Engineer: The starting design is a 122-residue nanobody against 6-carboxy-5,6,7,8-tetrahydropterin synthase from Clostridium.

The target sequence is MNTYYKFKFYINGRHSVTFGTNKSNIHPHTWEVVLIMKTKLDEEVNFTIFEKKLEEYFSNYEGKYLNELDEFIDINPTMENMGKILCEDIKALVDDEVLILKKIEISENPMRTYIIETI

The nanobody starts as QVQLQESGGGLVQAGGSLRLSCAASGSIFSNHPMGWYRQAPGKEREFVATIYPFGRKRYADSVKGRFTISRDNAKNTVYLQMNSLKPEDTAVYYCAVGPRAGYRYRSDYDYWGQGTQVTVSS

How does it sit?

Analyst: The complexes are models, and every binding outcome is a prediction drawn from them rather than a measurement. Numbering runs sequentially along each chain, not by an antibody scheme.

The binder covers an acidic loop and nearby helices. In CDR2, Y52 hydrogen-bonds to target D70 and rests against E71, while F54 lies on target A92 and L93. Binder R56 forms salt bridges with target E71 and D89, and binder R58 with target D70 and D74. In CDR3, the backbones of Y103 and Y105 hydrogen-bond to those of target D70 and E68, respectively, and binder R104 leans on E68.

Engineer: What does Y105→F do? Besides its backbone bond, that tyrosine packs against target I73.

Analyst: The predicted effect is positive, and this mutant becomes the incumbent. F105 holds no steady contact, but binder G102 gains a backbone hydrogen bond with target D70, and binder R104 shifts from target E68 to I73. Removing the hydroxyl may let CDR3 settle differently.

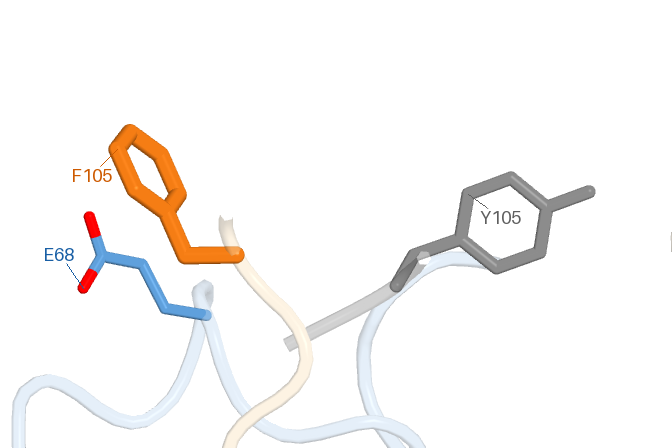
Y105→F near target E68, with the old binder laid onto the new pose, the old side chain gray, the new one orange and target residues blue. Dashes in these pictures mark polar contacts in a single prediction; the discussion ignores those that don't recur across predictions.

Engineer: What about H32→Y in CDR1? The histidine has no consistent contact with the target.

Analyst: The predicted effect is strongly negative, and the mutant has no reliable placement. The contacts don't explain this, though a larger ring might disturb the binder's own loops.

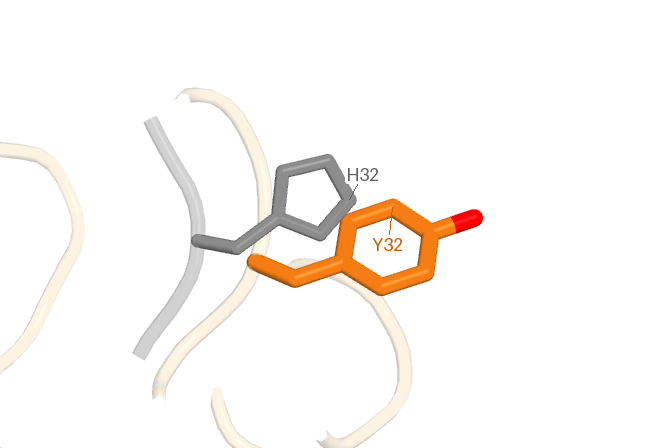
H32→Y, with no target residue close enough to be drawn.

Engineer: Y52→N replaces the tyrosine that hydrogen-bonds to target D70.

Analyst: That has a large negative effect on predicted binding, leaving the docking uncertain. Asparagine can also donate a hydrogen bond, but it is probably too short to reach from the same backbone position.

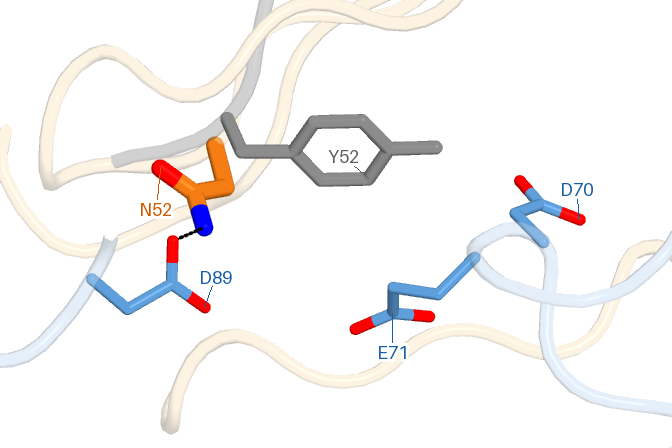
Y52→N with target D70, E71 and D89.

Engineer: In the incumbent, Y103 lies against target K64 and L69. How does Y103→W fare?

Analyst: Its predicted effect is negative. The tryptophan only grazes target D70, which suggests that its double ring fits poorly where the tyrosine rests.

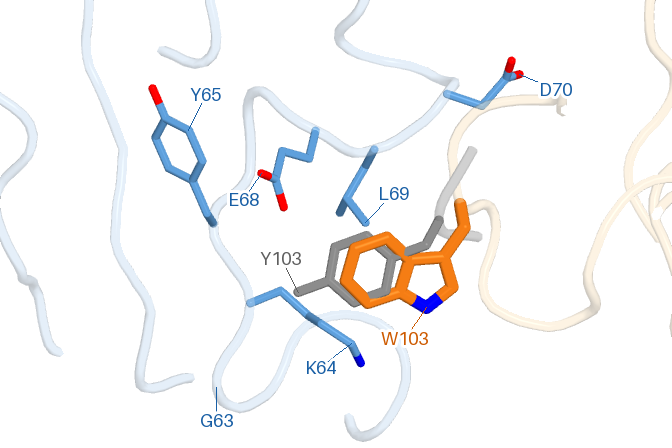
Y103→W with target residues including K64, L69 and D70.

Engineer: And R58→W? The arginine packs against target D70 and forms salt bridges with D70 and D74.

Analyst: The prediction is sharply negative, with no convincing bound arrangement. Tryptophan offers surface for packing but no charge, so it likely makes a poor partner for two carboxylates.

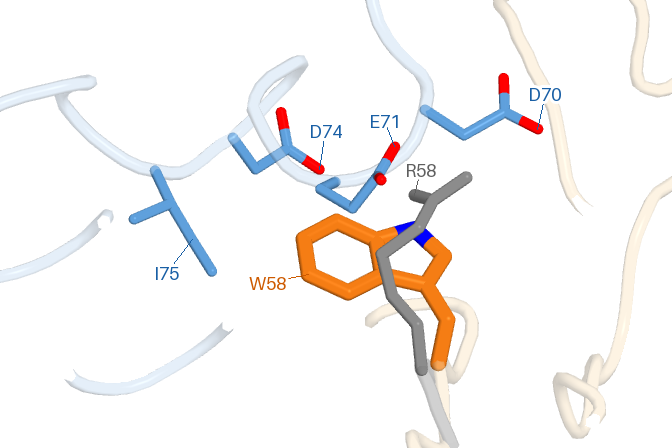
R58→W with target D70, E71, D74 and I75.

Engineer: R56→S changes the arginine that pairs with target E71 and D89 and lies along I85, E88 and D89.

Analyst: A large negative effect is predicted, and the binder finds no dependable position. Serine has neither the charge nor the length, so the link between the target's loop and helix is presumably lost.

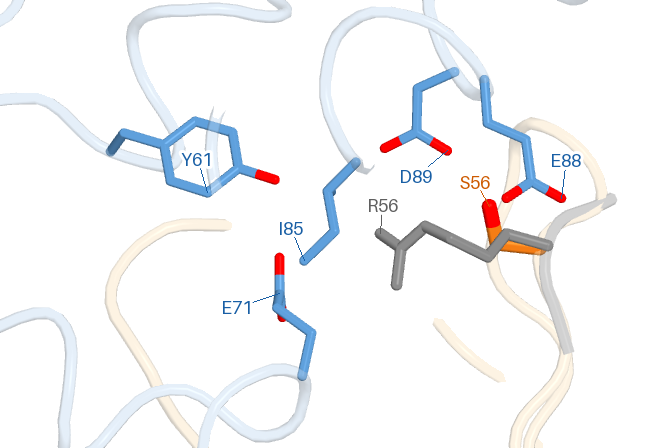
R56→S, laid onto the earlier design's pose, with target Y61, E71, I85, E88 and D89.

Engineer: What happens with Y103→R, again replacing the ring against target K64 and L69?

Analyst: The effect comes out negative in the prediction. R103 makes no lasting contact, although binder Y52 gains packing on target E71. The site is acidic overall, but this spot borders a lysine and a leucine. With the tryptophan result, that suggests a preference for a ring of tyrosine's size.

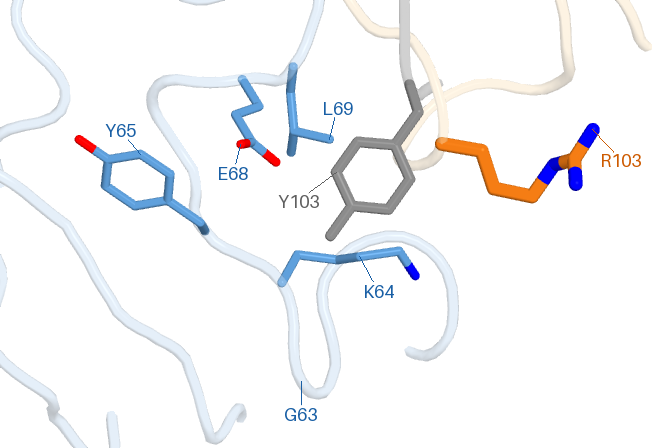
Y103→R with target G63, K64, Y65, E68 and L69.

Engineer: A101→N alters a CDR3 alanine that only brushes target N60, K64 and L69.

Analyst: Here the predicted effect is strongly positive, so the incumbent now carries both F105 and N101. The asparagine touches the same three residues just as lightly, and the gains appear elsewhere. Binder T50 hydrogen-bonds to target D70, binder Y52 packs on target E71, and binder R104 makes a backbone hydrogen bond with target E68. Asparagine may favor a loop shape that seats its neighbors better.

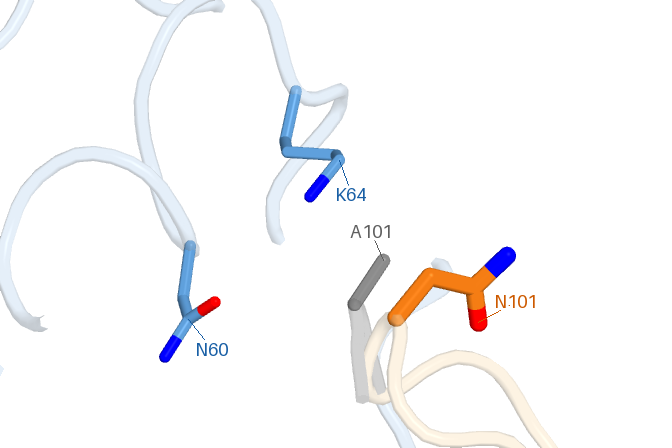
A101→N with target N60 and K64.

Engineer: How about Y52→H? The tyrosine now packs against target D70 and E71 while hydrogen-bonding to D70.

Analyst: For predicted binding, it is a large negative, and no trustworthy complex emerges. Histidine is aromatic and polar, but like asparagine it probably falls short of where the tyrosine hydroxyl sits.

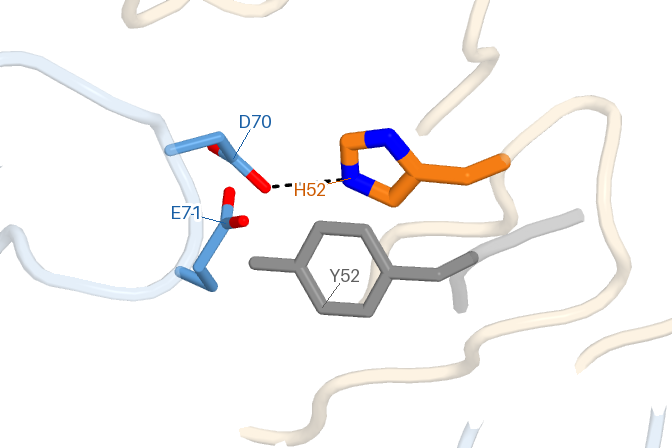
Y52→H with target D70 and E71.

Engineer: R104 has a salt bridge and a backbone hydrogen bond with target E68, and packs on I73. What does R104→A do?

Analyst: The computed effect is strongly negative. Alanine barely reaches target E68, L69, D70 and I73, and binder T50 loses its bond to D70. Although alanine has the same backbone groups, the backbone bond goes too, so the arginine side chain seems to hold this stretch in place.

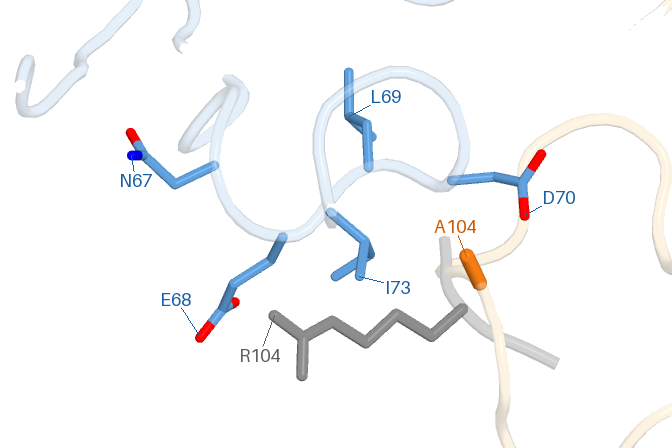
R104→A with target N67, E68, L69, D70 and I73.

Engineer: G102→P changes the glycine whose backbone hydrogen-bonds to that of target D70.

Analyst: A heavily negative effect is expected, with the binder's placement unresolved. Proline lacks an amide hydrogen and restricts the backbone, and either could disrupt this close approach.

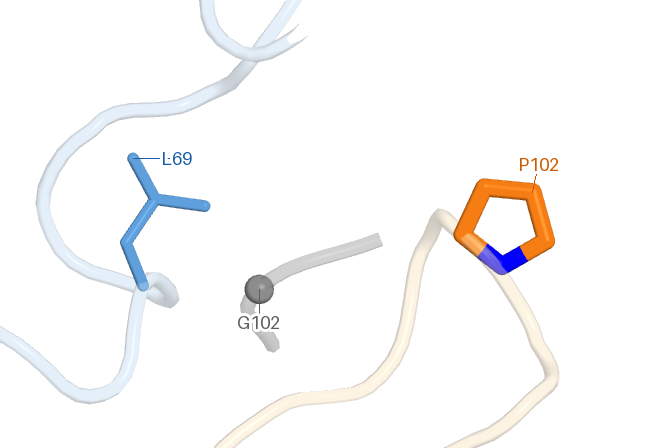
G102→P, laid onto the earlier design's pose, with target L69.

Engineer: And R56→K, at the arginine bridging target E71 and D89 and resting on I85 and E88?

Analyst: The predicted effect is again strongly negative, without a credible docked structure. Lysine keeps the charge, so charge alone appears insufficient. Arginine's longer reach and flat guanidinium group can engage two carboxylates in a way that lysine and serine probably cannot.

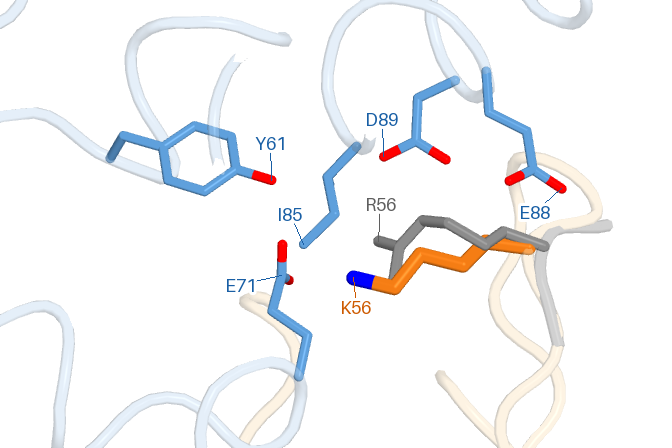
R56→K, laid onto the earlier design's pose, with target Y61, E71, I85, E88 and D89.

Engineer: What of G102→K, at the glycine with the backbone bond to target D70?

Analyst: It is predicted to have a large negative effect. K102 has no steady contact, binder T50 and Y52 lose a hydrogen bond and packing, respectively, with target D70, and binder R104 loses its backbone bond to target E68. Lysine has the amide hydrogen that proline lacks, so the shared problem is probably the loss of glycine's small size or backbone freedom.

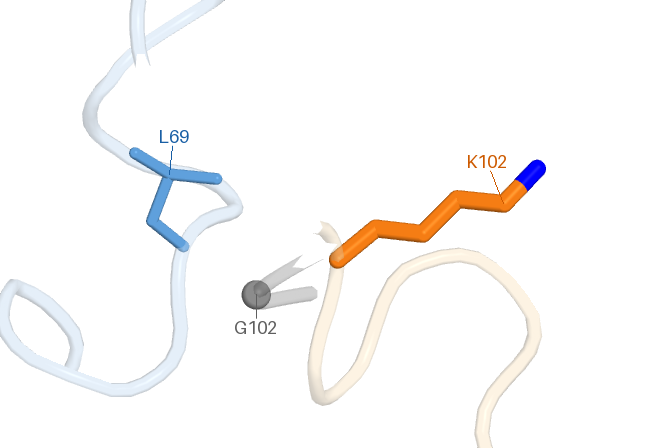
G102→K with target L69.

Engineer: P33→L is in CDR1, where the proline makes no regular contact with the target.

Analyst: On predicted binding, the effect is strongly negative. Leucine does pack against target D70, but binder F105, which touches D70 in the incumbent, loses that contact. The new side chain may crowd a well-surrounded aspartate, or CDR1 may need proline's rigidity.

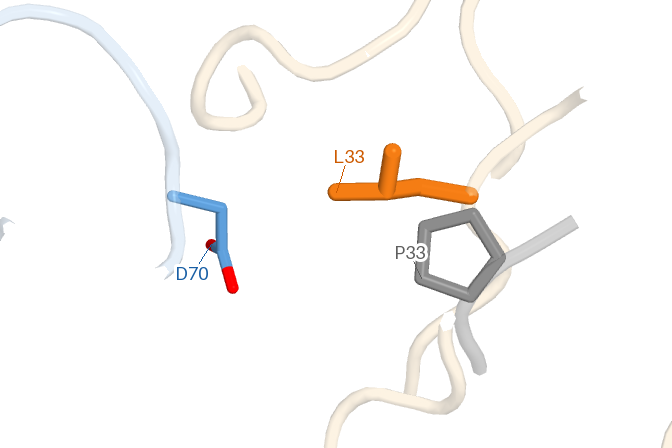
P33→L with target D70.

Engineer: Y52→G removes the side chain that bonds to target D70 and packs on D70 and E71.

Analyst: The prediction shows a large negative effect and no well-defined binding mode. Glycine supplies neither ring nor hydroxyl. Together with asparagine and histidine, it suggests that this position needs tyrosine's full reach and packing surface.

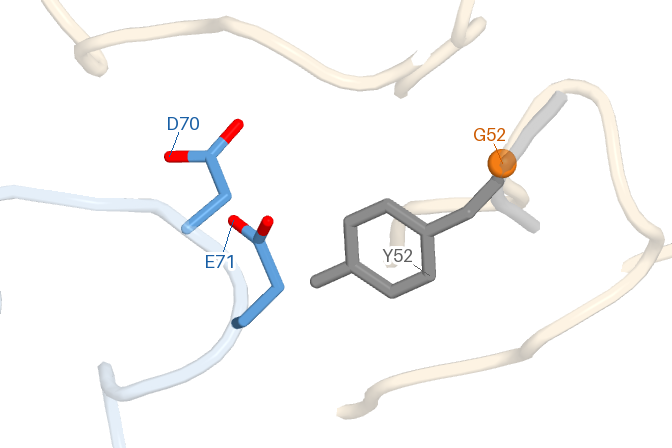
Y52→G with target D70 and E71.

Engineer: How does R100→K compare? That CDR3 arginine has no persistent target contact.

Analyst: The predicted effect is essentially neutral, and the incumbent keeps R100. Lysine just skims target N60. With no salt bridge to the target to preserve, this position seems to accept either basic residue.

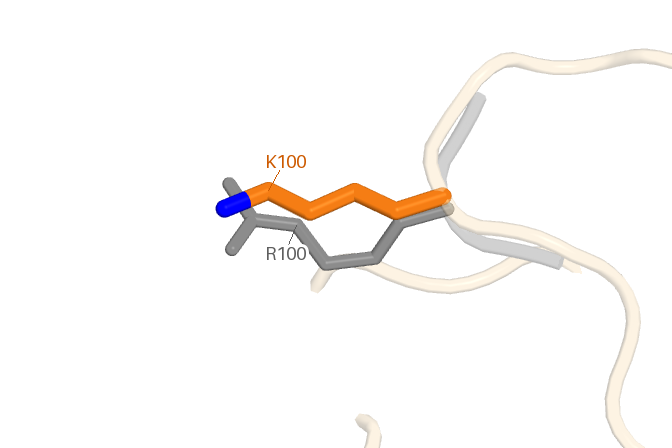
R100→K, with no target residue near enough to be drawn.

Engineer: What about R58→N? The arginine forms salt bridges with target D70 and D74, hydrogen-bonds to the D70 backbone, and packs on D70 and E71.

Analyst: The modeled effect is negative by a wide margin, and the binder's position becomes doubtful. Asparagine and tryptophan differ greatly in size but are both neutral, so a long, positively charged side chain is likely what matters.

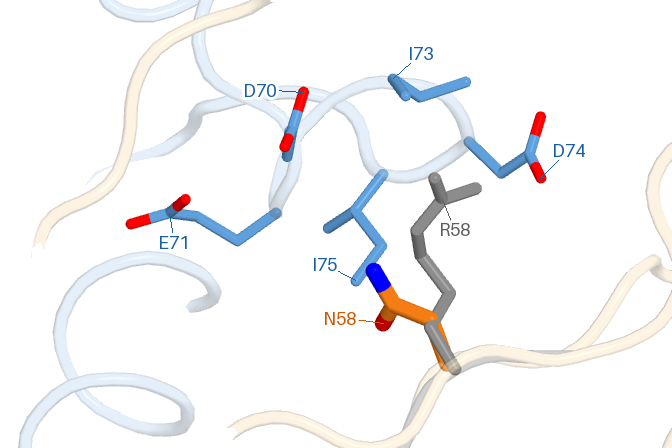
R58→N with target D70, E71, I73, D74 and I75.

Engineer: T50→Y replaces the CDR2 threonine that hydrogen-bonds to target D70.

Analyst: This gives a strongly negative predicted effect, with no secure fit on the target. Both residues carry a hydroxyl, but tyrosine holds it much farther out, on a ring that probably has no room beside D70.

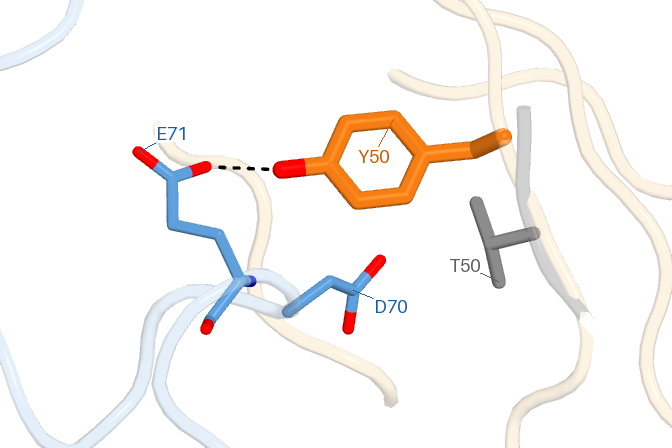
T50→Y with target D70 and E71.

Engineer: Which design is best overall?

Analyst: The one carrying Y105→F and A101→N. Its predicted binding is far better than the starting design's, although confidence in the modeled interface is only moderate.

Its sequence is QVQLQESGGGLVQAGGSLRLSCAASGSIFSNHPMGWYRQAPGKEREFVATIYPFGRKRYADSVKGRFTISRDNAKNTVYLQMNSLKPEDTAVYYCAVGPRNGYRFRSDYDYWGQGTQVTVSS

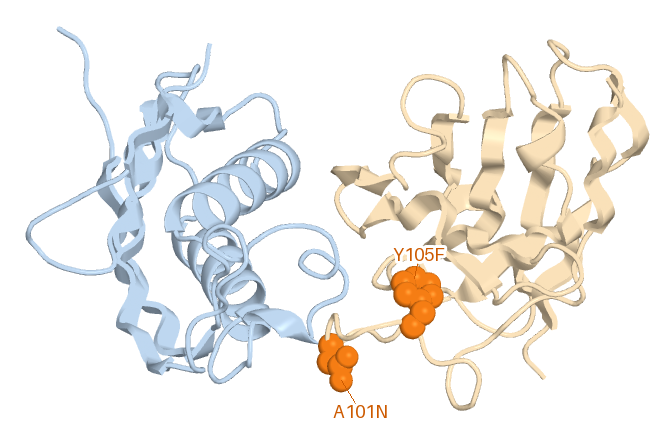
The whole final complex, with the target pale blue, the binder pale orange and the side chains changed from the start as orange spheres.

Engineer: So what does this target want from a binder?

Analyst: The predictions favor a binder built around target D70 and its acidic neighbors. In CDR2, that means a small hydroxyl residue at 50 and tyrosine at 52, both bonding to D70. It also means arginine at 56 for target E71 and D89, and at 58 for target D70 and D74. Binder F54 covers target Y57 and L93, though no mutant tests it.

In CDR3, they favor glycine at 102 against the D70 backbone, tyrosine at 103 on target K64 and L69, and arginine at 104 for target E68 and I73. Asparagine at 101 and phenylalanine at 105 appear to help mainly by positioning other residues, while 100 tolerates lysine.

They argue against shortening Y52, replacing the three contacting arginines, or adding bulk at 32, 33, 50, 102 or 103. Even on this acidic surface, a positive charge seems useful only where its shape and position suit the carboxylates it must meet.